A minibinder against a bacterial helix-turn-helix transcriptional regulator

The binder covered a mostly helical surface of a bacterial helix-turn-helix transcriptional regulator, where nonpolar and aromatic side chains lay among arginines and glutamates. Every structure here was computed, and every outcome was inferred from those models rather than measured.

Target sequence: MDTLDSVFHALSDPTRRAILARLVQGEATVDQIRKPFEMSQPSVSRHLKVLEHAGLISTRIDGTSRPRRIEPAAFAAIEDWLEGYRAVWQANYARLDGVLEDLKQKDDAQ

Starting binder, 82 residues: PSKEEARRLINQAIEVLIDEDLSDEETFEKMVELVEKISEDEERARRVISFARRLAENGSVTMGIIVLYLHFIHSVRKIHSQ

In silico complex, binder last:
């Protein structure tokens, strides 16, 4: 998880947040995601590639089936990172402003 | 919350996130409610909500939403693993 920028970019889109939330309930193929969200297959595939690039999901191969699933370790690492930023905030408001600016710069690089 | 209630809360989160009529600010507040409902550690939830509010006030409402969302997903997964 070397690029929290990738995670924040991936989750800046509300559709990608909803897709990821669906995968928390259980793995799903592109078609199983596409139909309830009423999306085209290419559109869903693009969103899934962004989520996978960020390390939030992976693809399992099951014959011809390619279900996507949550990567559990990613979420434990993200929670630890968020705890670190909270501690910085509690210590110094001026320090927090610098952290927020760094996150904005990295978000733009995506 | 039970595993069944966690499942209902994740469905509610999906509805909030796809609702095109909600402003970012409305989405933020609905995510706060969901974090409160899923919480098994009220003090930690309050700290995360406080952090997300500071991010929204000093930067981007979207960054605040992402923080709440990530904590919410972590909490749901923790309940499902019990």

The binder's first helix lay against target R17, A18, A21, R22, Q25 and F37. Its third helix met the target from E79 onward, and its fourth covered a patch including target F8, L11, F75 and I78. Each step was made on the working design, the best so far, and compared with it. Replacements always name binder residues.

The first step, V67E, was predicted to be damaging. In the fourth helix, valine had only grazed target L82, and with glutamate the binder could not be placed reliably. A charge was probably unwelcome in these nonpolar surroundings, and valine stayed.

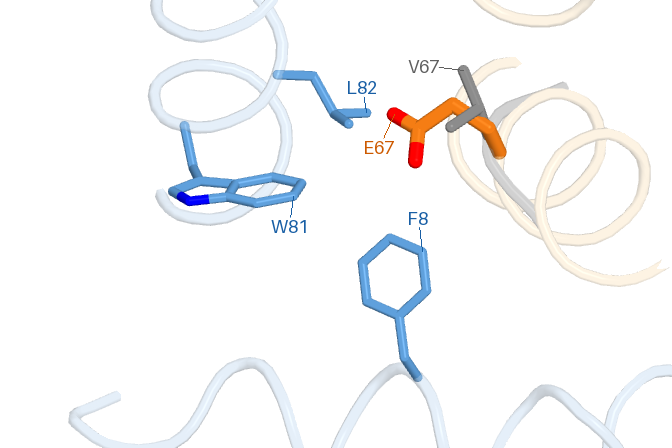
V67E laid onto the earlier design's pose, with the old side chain gray, the new one orange, and target F8, W81 and L82 blue. Each close-up shows one of several predicted models, with close polar atoms joined by dashes; the text counts only contacts that most of the models share.

Together, I10L and S60N were predicted to be highly advantageous, and both entered the working design. In the first helix, leucine kept isoleucine's contacts with target A21 and Q25 and also reached V24, while binder R77 gained contact with target F75. Loop position 60 had no consistent partner on the target before or after. Leucine branches farther from the backbone than isoleucine and may have fitted better, though neither replacement was tested alone.

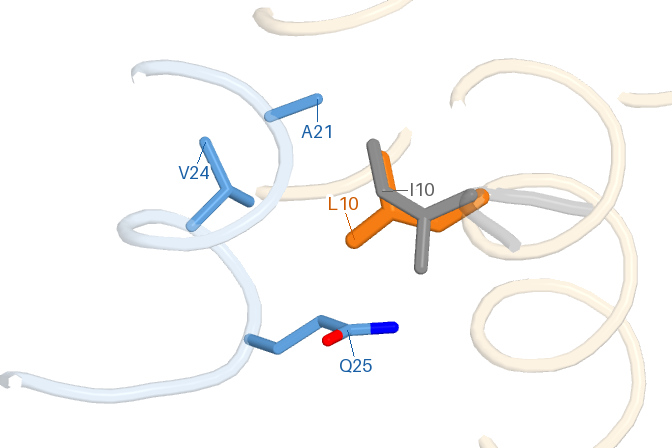
I10L beside target A21, V24 and Q25.

The pair R44K and Y69W was predicted to be severely damaging. In the third helix, lysine lost arginine's salt bridge to target E79 and only brushed R86. In the fourth, tryptophan still lay against target L11, R17 and L20 and kept tyrosine's hydrogen bond to the R17 backbone, but lost the one to A21. Binder R77 also left target I70 and P72. The larger ring may have crowded the interface, but the two effects could not be separated, and both replacements were dropped.

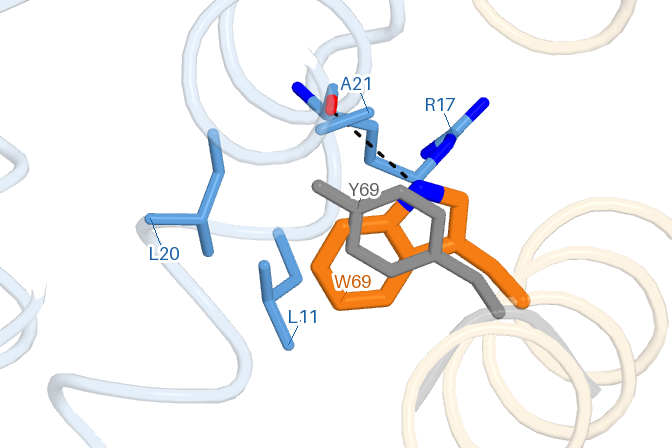
Y69W among target L11, R17, L20 and A21.

L10H was predicted to be very damaging. Leucine had rested on target A21, V24 and Q25, whereas histidine left the binder without a dependable placement. A polar ring presumably suited the alanine and valine poorly, so leucine remained.

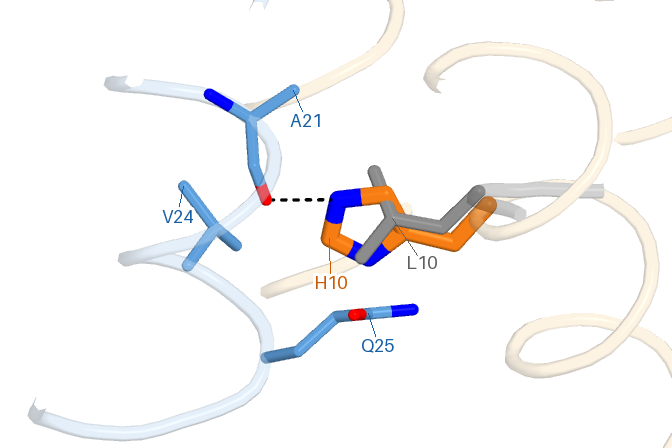
L10H with target A21, V24 and Q25.

The next replacement, I65D, was also predicted to be severely damaging. This fourth-helix isoleucine had made only glancing contact with target R17, yet the aspartate variant gave no trustworthy complex. Losing nonpolar bulk, or introducing a poor helix former, may have outweighed any attraction to the arginine.

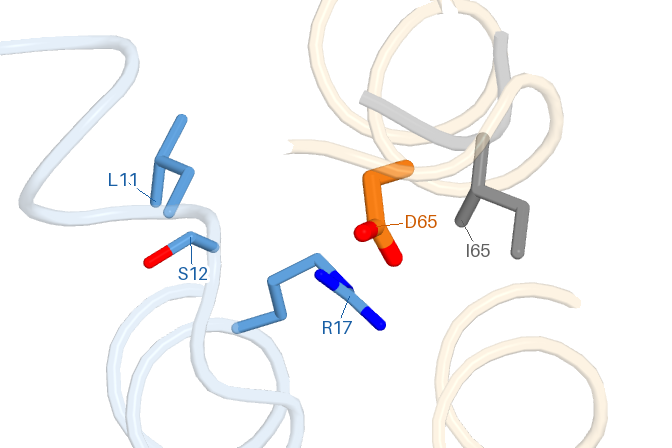
I65D laid onto the earlier design's pose, near target L11, S12 and R17.

Combining R44V with N58G was predicted to be strongly damaging. Valine exchanged the salt bridge to target E79 for packing against R86, and glycine gave up a faint contact with target D97. Binder R47 moved from the like charge of target R86 to touch Q90, while binder R77 lost target I70 and P72. Both new residues could have weakened the third helix, but neither could be blamed individually, and neither was kept.

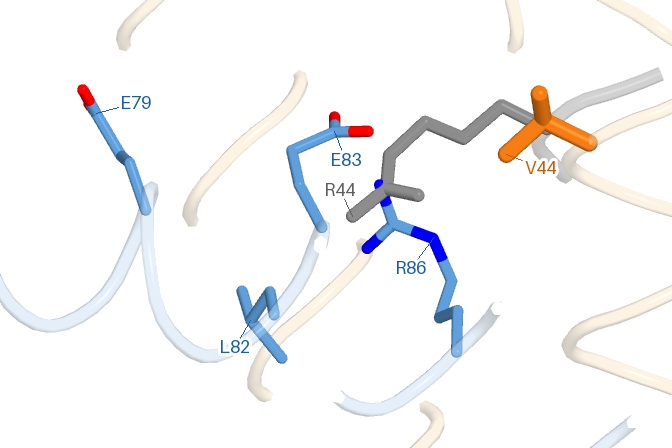
R44V near target E79, L82, E83 and R86.

V67M was predicted to be highly damaging. Valine in the working design touched target F8, as did methionine, and binder I66 even gained contact with target S12. These contacts did not explain the loss, although the site may have lacked room for a longer side chain.

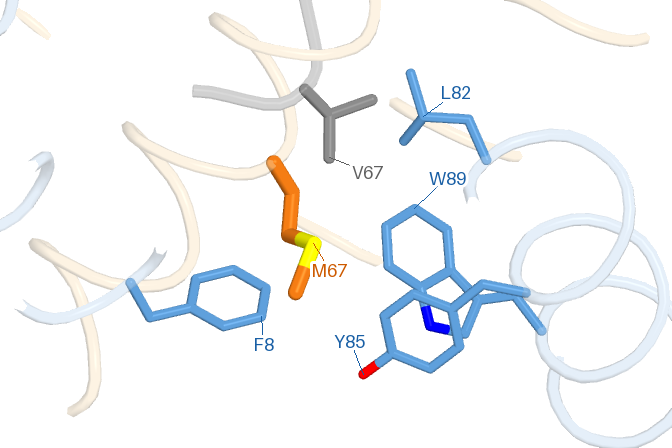
V67M with target F8, L82, Y85 and W89.

In the first helix, I18M was predicted to be advantageous. Isoleucine had scarcely reached target A18 and F37, while methionine settled against both. Its longer, flexible chain probably closed a gap, and its sulfur is a good general partner for aromatic rings. It was carried forward.

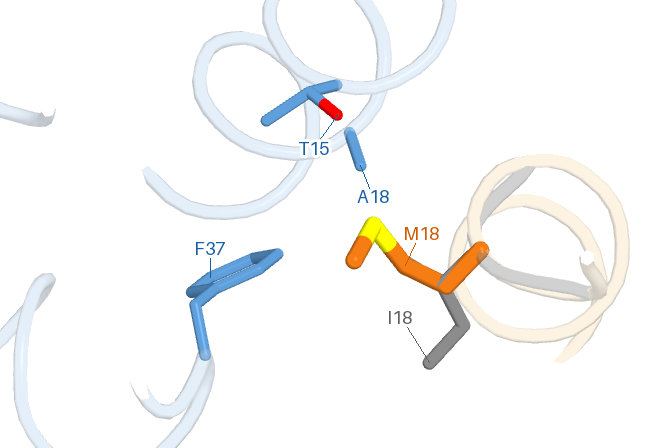
I18M beside target T15, A18 and F37.

R77I, late in the fourth helix, was predicted to be strongly advantageous and joined the working design. Isoleucine lost arginine's contact with target I70 but kept P72 and F75. Binder L70 and H74 gained packing against target F75, as did binder H71 against target E79. A compact nonpolar residue seemed to let this whole stretch of helix sit more snugly.

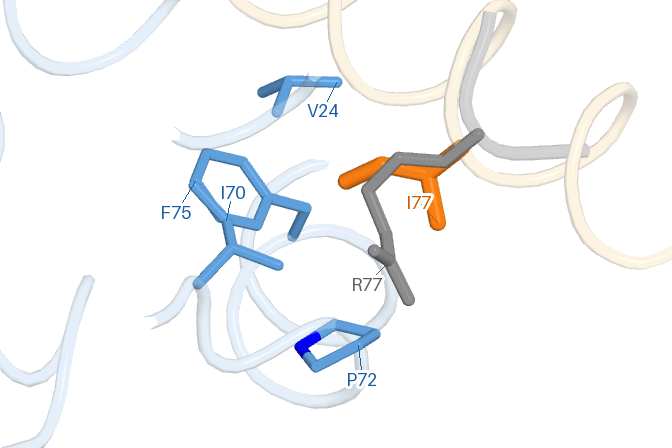
R77I with target V24, I70, P72 and F75.

The step pairing R44M and V67T was predicted to be damaging. Methionine touched target E79 but could form no salt bridge, and threonine met target F8 more weakly than valine had. Binder L70 gained target V7, while binder I77 lost target P72. A hydroxyl beside phenylalanine may have been unfavorable, though either replacement could have contributed. Both were discarded.

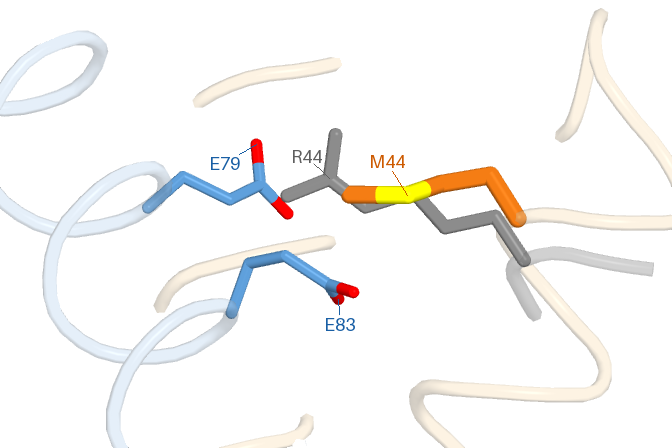
R44M near target E79 and E83.

L70K was predicted to be severely damaging. From the middle of the fourth helix, leucine had nestled among target L11, F75 and I78, and with lysine no reliable arrangement emerged. The likely cause was the cost of taking a charge out of water and placing it in a hydrophobic cluster.

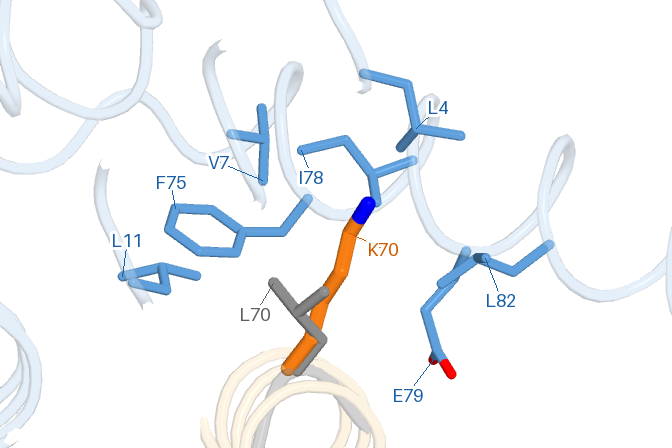
L70K laid onto the earlier design's pose, among target residues including L11, F75 and I78.

One helical turn earlier, I66W was predicted to be very damaging. Tryptophan retained isoleucine's contacts with target F8 and L11, adding S12 and a hydrogen bond to the L11 backbone. However, binder V67 lost target F8, suggesting that the bulky ring made its contacts at the expense of the surrounding fit. Isoleucine was retained.

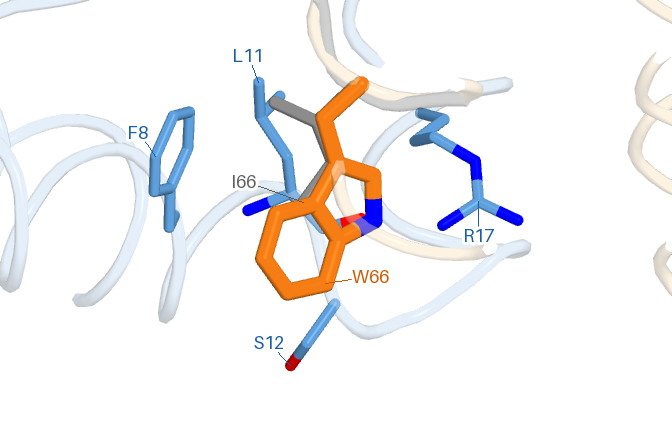
I66W beside target F8, L11, S12 and R17.

Back in the first helix, L17H was predicted to be advantageous. Histidine preserved leucine's packing against target R17 and A18, reached P14 and formed a hydrogen bond to R17. Binder I65 also came to rest against target R17. A flat ring may have matched the proline and arginine surfaces better, though this step did not separate shape from hydrogen bonding. The working design took up histidine.

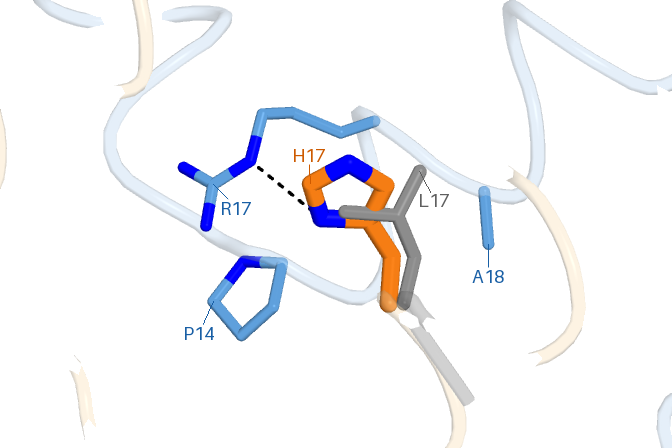
L17H with target P14, R17 and A18.

Y69S was predicted to be tolerated, with little change. Tyrosine had covered target L11, R17 and L20 and hydrogen bonded to the backbone of R17 and A21, whereas serine merely skimmed R17. The contacts did not explain why so much could be spared, but they made the lost hydrogen bond an unlikely cause of the earlier result with tryptophan. With no gain, tyrosine stayed.

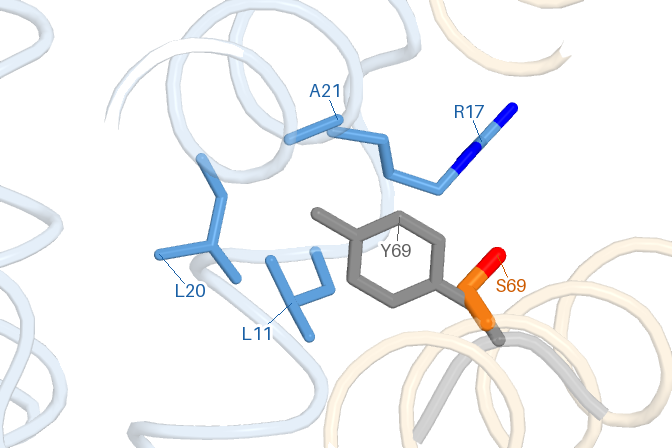
Y69S among target L11, R17, L20 and A21.

H17F was likewise predicted to be tolerated. Phenylalanine kept histidine's packing against target P14, R17 and A18 without the hydrogen bond, suggesting that the advantage over leucine came from a ring reaching P14. Histidine remained in the working design.

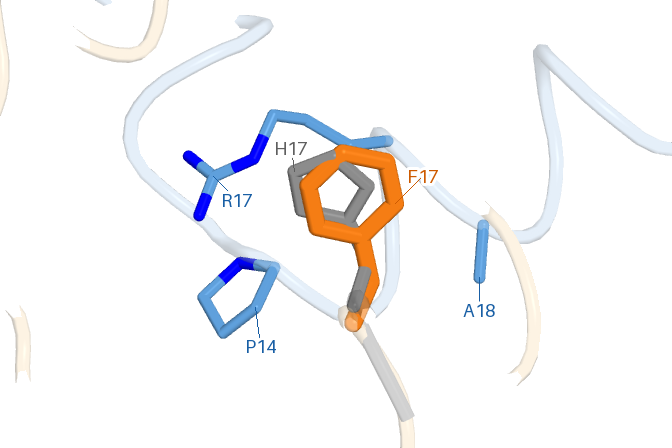
H17F with target P14, R17 and A18.

The replacement I66V was predicted to be about neutral and was not adopted. Isoleucine by now touched target F8, L11 and S12, and valine gave up only S12. A small branched side chain against the two hydrophobic residues appeared sufficient.

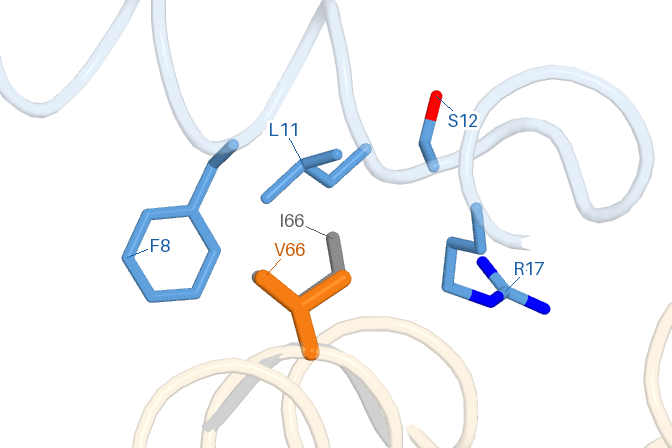
I66V beside target F8, L11, S12 and R17.

In the third helix, R44P and R54H were together predicted to be tolerated. Proline lost arginine's salt bridges to target E79 and E83 and found no lasting contact, while histidine kept target W89 but lost Y93. The salt bridges thus seemed dispensable here, which cautioned against blaming earlier losses on their removal. The pair was not carried forward.

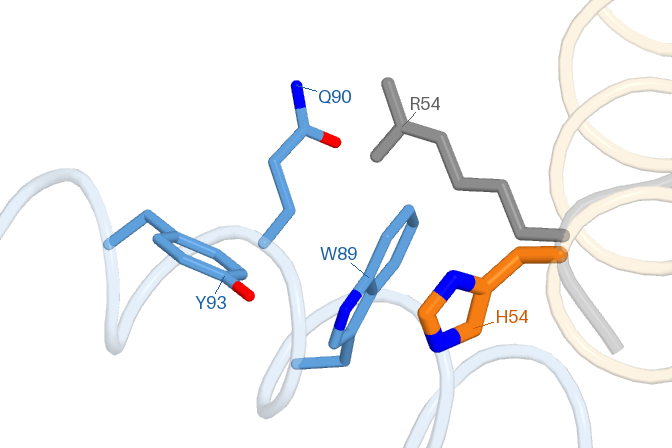
R54H near target W89, Q90 and Y93.

M63D was predicted to be tolerated, leaving the working design unchanged. Aspartate touched target F8 as methionine had. Near the start of the fourth helix, the charge may have remained within reach of water.

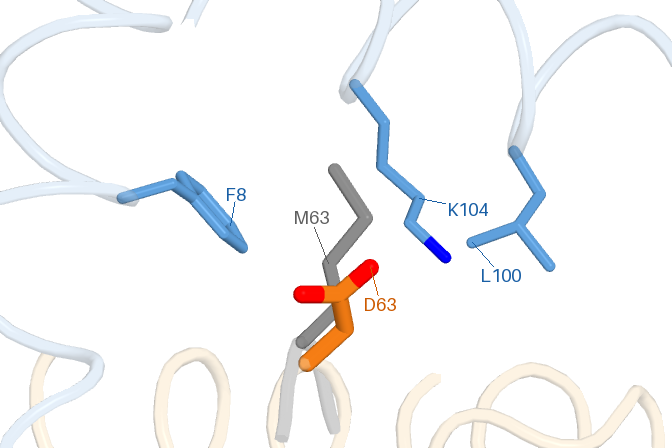
M63D with target F8, L100 and K104.

The best design overall carried I10L, L17H, I18M, S60N and R77I. It had a confidently modelled interface and was predicted to be far better than the start.

Final binder sequence: PSKEEARRLLNQAIEVHMDEDLSDEETFEKMVELVEKISEDEERARRVISFARRLAENGNVTMGIIVLYLHFIHSVIKIHSQ

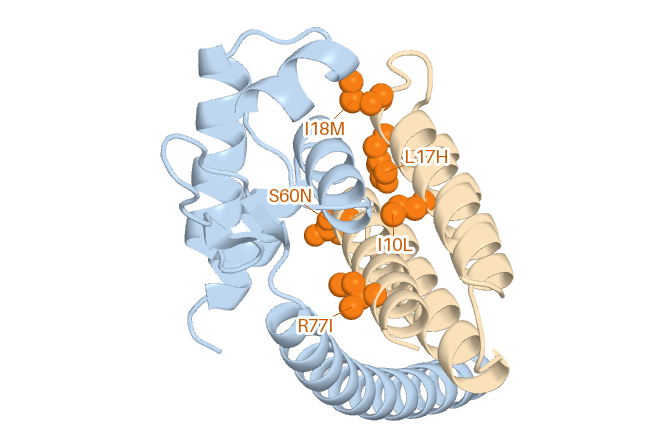
The final complex, with the target pale blue, the binder pale orange and the side chains that differ from the start as orange spheres.

For this target, the predictions favored a fourth helix presenting modest nonpolar side chains: binder L70 against target L11, F75 and I78, binder I77 against target P72 and F75, and isoleucine or valine at 66 with valine at 67 against target F8. On the first helix, they favored leucine at 10 over target A21 and V24, a flat ring at 17 beside target P14 and R17, and methionine at 18 reaching target F37. They disfavored charges at binder positions 65, 67 and 70, histidine at 10, and larger side chains at 66 and 67. Binder position 63 accepted a charge, and the salt bridges at 44 and hydrogen bonds at 17 and 69 could each be spared in the best design, so well-fitted packing appeared to matter more than those polar contacts.